Reshaping a minibinder for a staphylococcal MarR-type protein

An isoleucine sat among charged neighbours on a helix of the target, a Staphylococcus protein with a MarR-type helix-turn-helix domain. That helix, an adjoining loop and nearby strands formed the site for a 69-residue helical minibinder.

Target sequence: MDVNQLFNSFTELYRPYIKRIQPILDKYDLHTAQFLVLKDIYLHEQTTLVQISKRRSIEKPSARKLLKVLIEQELLIITQGEDKREKLISLSDKGFRVYQEAMDDITAFQESVIDQAALNEKEINAAVQTFEKLKNIL

Starting binder: MMERLLAAIARRLERYDGDDPREYAELTLQFAEGLLWVNEGEMTEEEKAEYLAEVERMRRAFLERKARQ

All structures and changes in binding described here were predicted by computation, and none was measured.

The isoleucine was the target's Ile71, flanked by Arg64, Lys68 and Glu72, with Glu74 in the loop and Ile78 and Lys87 on the strands. The binder's first helix faced the glutamates, and its second lay across the site. Each trial was compared with the parent sequence, meaning the best design so far.

The first trial put tyrosine in place of the binder's Asn39, which hydrogen-bonded to the target's Lys68 and Glu72, and tryptophan in place of Glu42, a loop residue that grazed Lys68. The variant came out behind in the prediction. Tyr39 lay against both target residues but hydrogen-bonded only to Glu72, and Trp42 found no steady partner. Lys68 may have been better served by small polar or acidic neighbours.

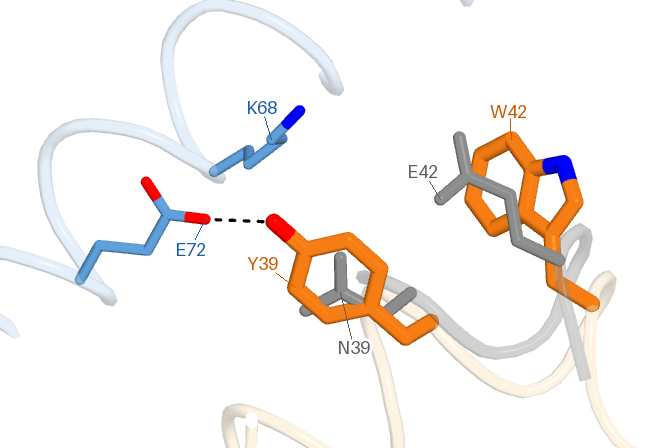
Tyrosine for Asn39 and tryptophan for Glu42 near Lys68 and Glu72, with old side chains gray, new ones orange and target residues blue. In every panel, a dashed line is a polar contact in that particular model; the text goes by what most predictions agree on, which may be fewer bonds.

The second trial placed leucine at Gly34, aspartate at Trp37 and glutamine at Asn39. The glycine had brushed the target's Ile71 and Ile78. The tryptophan had rested against Leu49, Arg64, Leu67, Ile71, Ile78 and Lys87 of the target, with a backbone hydrogen bond to Arg64. This design fell far behind, and could not be placed reliably on the target. Replacing a broad ring with a short acid beside hydrophobic residues was a plausible cause, though not an isolated one.

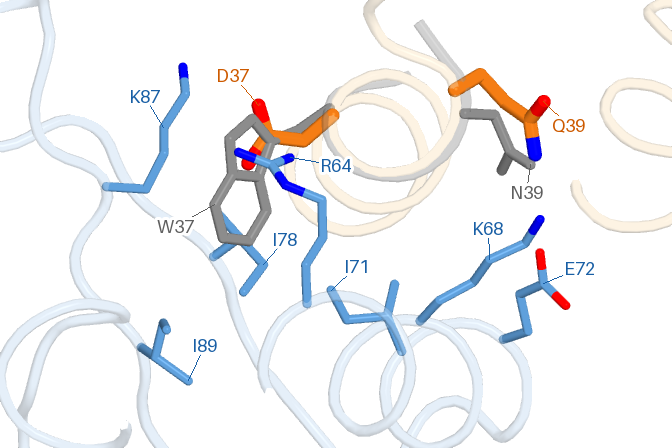
Aspartate for Trp37 and glutamine for Asn39, laid onto the parent's pose, near the target's Arg64, Lys68, Ile71, Glu72 and Ile78.

Next came asparagine in place of Arg15, alanine in place of Gln30 and aspartate in place of Phe31. Arg15 had formed a salt bridge with the target's Glu74, Phe31 had leaned on that glutamate, and Gln30 had skimmed the target strand from Ile77 to Thr79. The prediction put the variant far behind, with no dependable binding geometry. Removing a positive charge and adding a negative one near Glu74 probably turned attraction into repulsion.

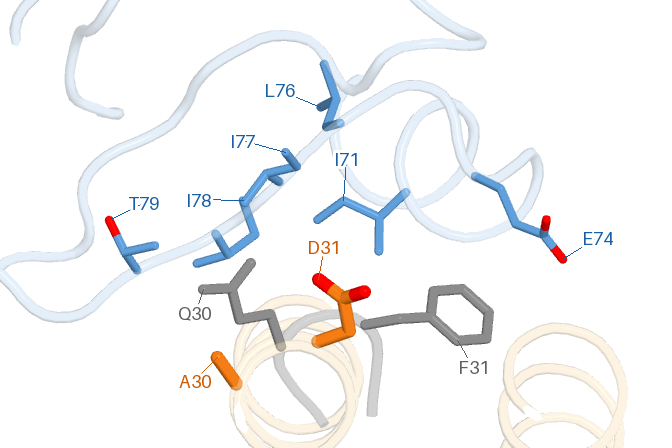
Aspartate for Phe31 and alanine for Gln30, with the target's Ile71, Glu74 and Leu76 to Thr79.

Glutamine replaced the binder's Arg12, Gly34 and Glu42 in the fourth trial. Arg12 had also been salt-bridged to the target's Glu74, while the other two made only glancing contacts. The result came out far behind, its position on the target uncertain. Glutamine can hydrogen-bond but has no charge, so the lost ion pair may have mattered, as may a long polar group beside the target's isoleucines.

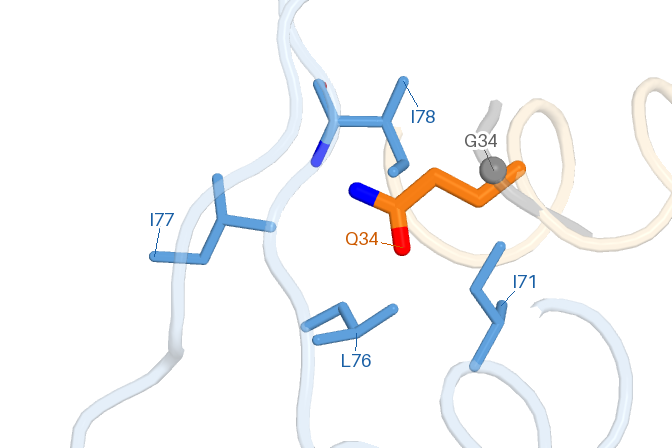
Glutamine for Gly34, with the target's Ile71, Leu76, Ile77 and Ile78.

The fifth trial used alanine in place of Arg15 and leucine in place of Asn39, the binder's partners for Glu74 and for Lys68 and Glu72, respectively. It landed far behind the parent sequence, and no trustworthy complex emerged. Leucine is close to asparagine in size, but neither it nor alanine has a side chain that hydrogen-bonds, so the target's charges were probably left less well satisfied.

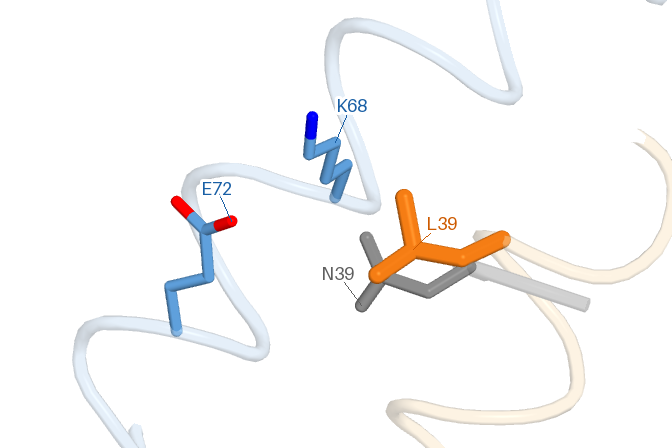
Leucine for Asn39, beside the target's Lys68 and Glu72.

The sixth trial introduced leucine in place of Ala8, tryptophan in place of Tyr16 and isoleucine in place of Val38. Only the valine had steady contacts, with the target's Lys68 and Ile71. This variant came out ahead in the prediction, and all three substitutions passed into the parent sequence. Leu8 reached the target's Glu72. Ile38 kept the valine's partners, added Arg64 and Leu67, and made a backbone hydrogen bond to Arg64, although Trp37 stopped packing against that arginine. Trp16 stayed clear of the target. Slightly longer aliphatic side chains likely filled spare room, but their separate contributions were unknown.

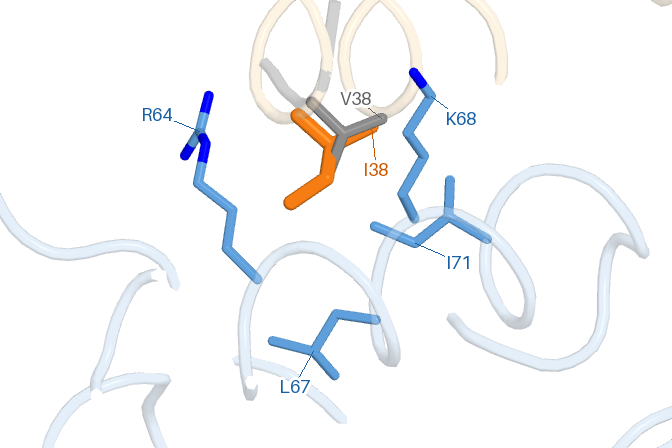
Isoleucine for Val38, among the target's Arg64, Leu67, Lys68 and Ile71.

In the seventh trial, histidine replaced Arg15 and valine replaced Phe31, both of which had touched the target's Glu74. The prediction placed this pair behind. Neither new residue held a steady contact, although the binder's Leu35 gained one with Ile71. Both side chains were probably too short to reach the target's loop.

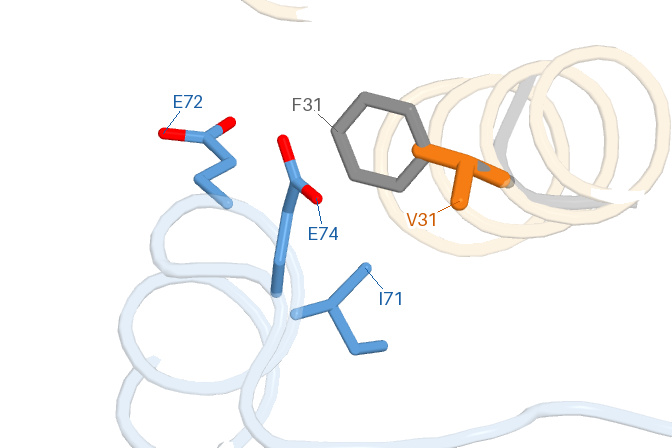
Valine for Phe31, with the target's Ile71, Glu72 and Glu74.

The eighth trial put tyrosine in place of Leu8, serine in place of Asn39 and alanine in place of Glu42. In the parent sequence, Leu8 touched the target's Glu72, Asn39 bonded to Lys68 and Glu72, and Glu42 now formed a salt bridge with Lys68. The variant came out behind. Tyr8 hydrogen-bonded to Glu74 instead, Ser39 only grazed Lys68, and Ala42 lost contact. The binder's Arg4 also lost its salt bridge to Glu72. Added packing by Phe31 and Leu35 apparently could not offset the weakened polar network.

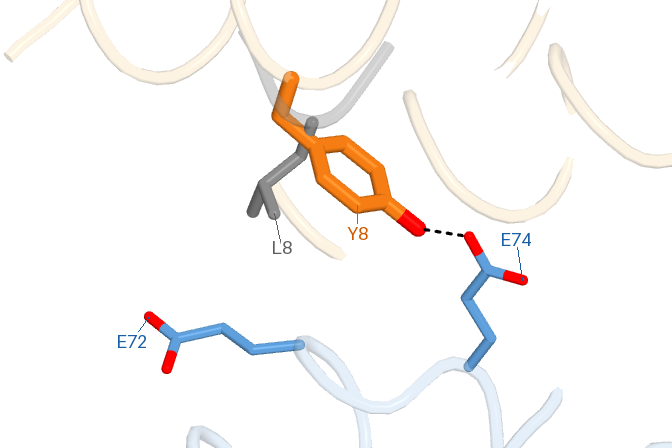
Tyrosine for Leu8, near the target's Glu72 and Glu74.

Tyrosine in place of Arg4 and tryptophan in place of Ile38 made up the ninth trial. Arg4 had paired with the target's Glu72 while lying near the like-charged Lys68, and Ile38 had nestled against the target's helix. The design finished far behind in the prediction. Tyr4 hydrogen-bonded to Glu72, and Trp38 left Lys68 and reached Ile78 and Ile89. The binder's Trp37 lost Ile71 and its bond to Arg64, and Leu35 lost Glu72. Despite a new salt bridge from Glu40 to the target's Lys87, the large ring seemed to have displaced its neighbours.

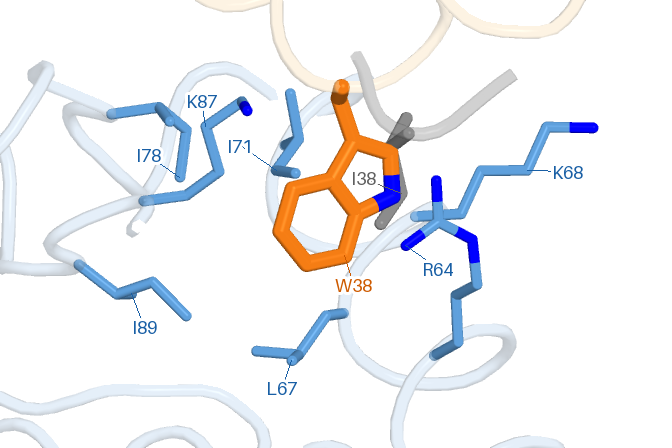
Tryptophan for Ile38, with the target's Arg64, Leu67, Lys68, Ile71, Ile78 and Ile89.

The tenth trial placed arginine at Gln30, tyrosine at Gly34 and phenylalanine at Trp37. The first two had lightly touched the target, while Trp37 covered its Ile71, Ile78 and Lys87 and bonded to Arg64. This combination came out behind. Arg30 had no steady partner, Tyr34 settled on Ile77 and Ile78, and Phe37 kept only Ile78 and Lys87. The smaller ring probably could not span from strands to helix as tryptophan had.

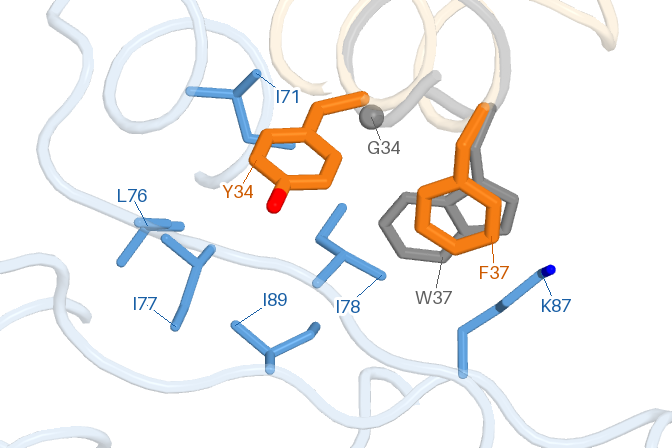
Phenylalanine for Trp37 and tyrosine for Gly34, with the target's Ile71, Ile77, Ile78 and Lys87.

The eleventh trial used aspartate in place of Glu14, alanine in place of Gly34 and glutamate in place of the binder's Ala49. Of these, only the glycine had even brushed the target. The prediction came out about level, and the parent sequence was kept. Ala34 rested on the target's Ile78, the acids made no steady contact, and Asn39 lost its bond to Glu72. A methyl group apparently fitted without a net benefit.

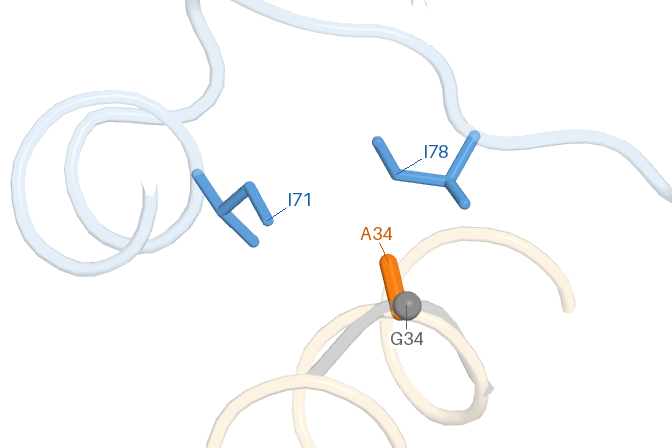
Alanine for Gly34, beside the target's Ile71 and Ile78.

In the twelfth trial, glutamate replaced Arg4 and methionine replaced Arg12, the binder's salt-bridge partners for Glu72 and Glu74. The variant trailed far behind. Glu4 had no steady contact, and Met12 lay against Glu74 with no charge to offer. The binder's first helix likely needed positive charge opposite this acidic patch.

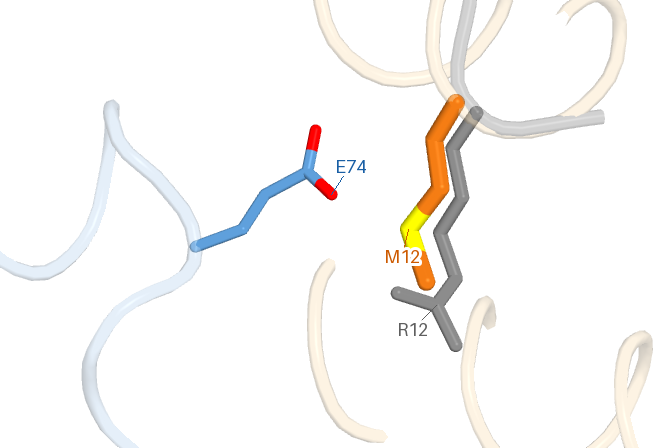
Methionine for Arg12, next to the target's Glu74.

The thirteenth trial put glutamate in place of Leu27, which had no steady target contact, and histidine in place of Phe31, which lay against the target's Glu74. It came out ahead in the prediction, and both substitutions were carried forward. His31 touched Ile71 as well as Glu74, and Leu35 also reached Ile71, while Asn39 gave up its bond to Glu72. A compact polar ring may have suited this boundary between hydrophobic and charged surface. Glu27 made no steady contact, though an indirect contribution remained possible.

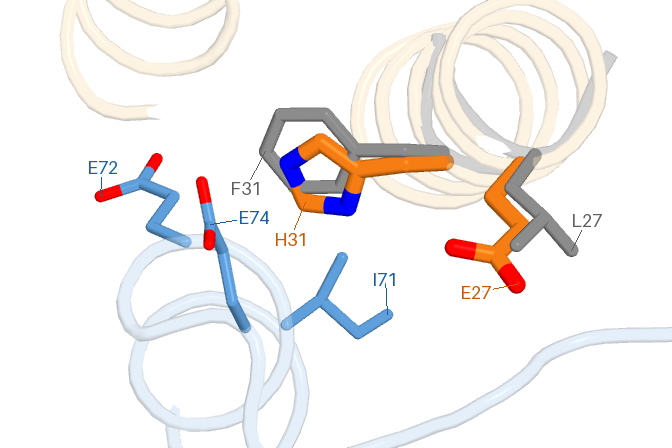
Histidine for Phe31 and glutamate for Leu27, with the target's Ile71, Glu72 and Glu74.

Glutamine then took the place of Leu35, which touched the target's Ile71 and Glu72, and phenylalanine that of Ile38, which touched Arg64, Lys68 and Ile71. The prediction left this design far behind, without a credible placement. Ile71 may have been poorly served by a polar amide on one side and a rigid ring on the other.

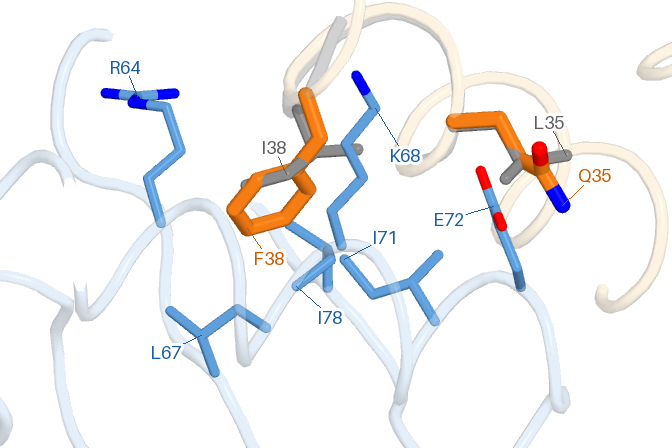
Phenylalanine for Ile38 and glutamine for Leu35, with the target's Arg64, Lys68, Ile71 and Glu72.

The fifteenth trial revisited aspartate for Glu14 and alanine for Gly34, adding aspartate in place of the loop residue Gly41. Only Gly34 had been grazing the target. The variant came out roughly even and was not adopted. Ala34 again met the target's Ile78, and neither aspartate engaged the site, consistent with little change at the interface.

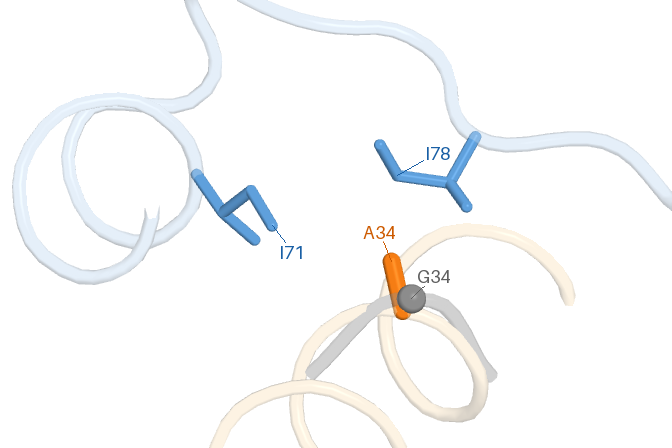
Alanine for Gly34, near the target's Ile71 and Ile78.

The sixteenth trial put phenylalanine in place of Leu35 and tyrosine in place of Trp37, both of which had rested on the target's Ile71. It came out behind in the prediction. Phe35 kept Ile71 but lost Glu72. Tyr37 touched the target's Leu49 and Lys87 but lost Ile71, Ile78 and the bond to Arg64, and His31 also slipped off Ile71. Shape seemed to matter more than aromatic character alone.

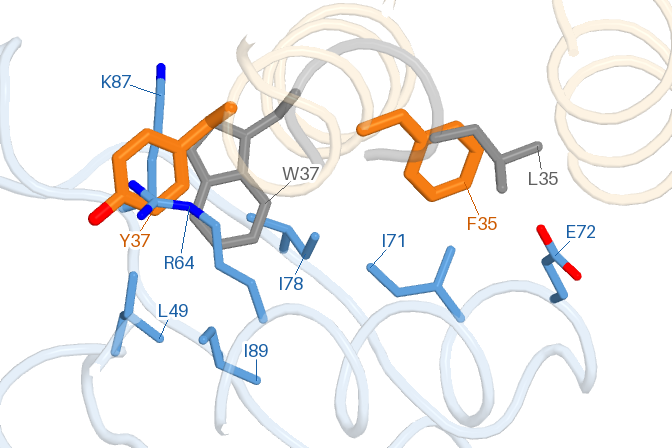
Tyrosine for Trp37 and phenylalanine for Leu35, with the target's Leu49, Ile71, Glu72, Ile78 and Lys87.

The seventeenth trial placed alanine at Leu35, glutamate at Trp37 and leucine at Glu40. The first two had covered the target's Ile71, whereas Glu40 had no steady contact. This variant came out far behind, and its binding mode was unresolved. Losing so much hydrophobic surface was the likely reason.

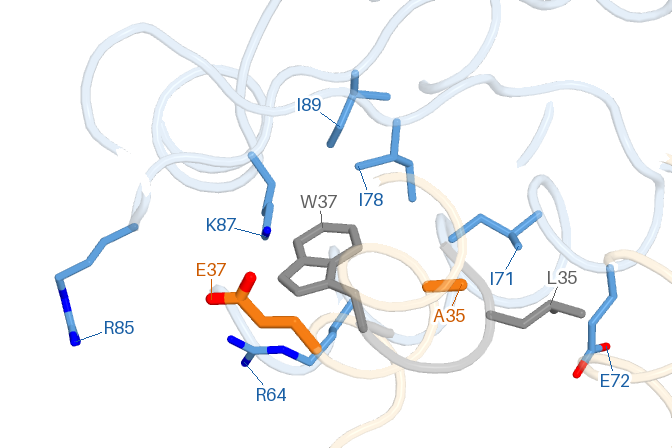
Glutamate for Trp37 and alanine for Leu35, with the target's Arg64, Ile71, Glu72, Ile78 and Lys87.

The best design was that of the thirteenth trial, carrying Leu8, Trp16, Glu27, His31 and Ile38. It came out far ahead of the starting binder in the prediction, with a confidently modelled interface.

Final binder: MMERLLALIARRLERWDGDDPREYAEETLQHAEGLLWINEGEMTEEEKAEYLAEVERMRRAFLERKARQ

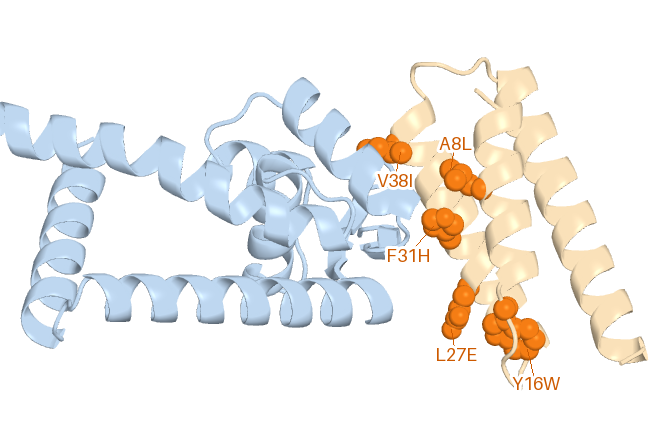
The final complex, with the target pale blue, the binder pale orange and side chains that differ from the start as orange spheres.

The predictions favored a close-fitting hydrophobic centre on the binder: Trp37 spanning the target's Ile71, Ile78 and Lys87, with Leu35 and Ile38 against its helix. Around that centre they favored Arg4 and Leu8 at the target's Glu72, Arg12 and Arg15 at Glu74, His31 between Ile71 and Glu74, and Asn39 and Glu42 at Lys68. Glycine or alanine suited binder position 34. They disfavored designs that replaced Trp37 or Leu35, put aromatic rings at position 38, removed those arginines or brought acids toward the target's glutamates. Because substitutions were always tried in groups, these preferences remained inferences about individual positions.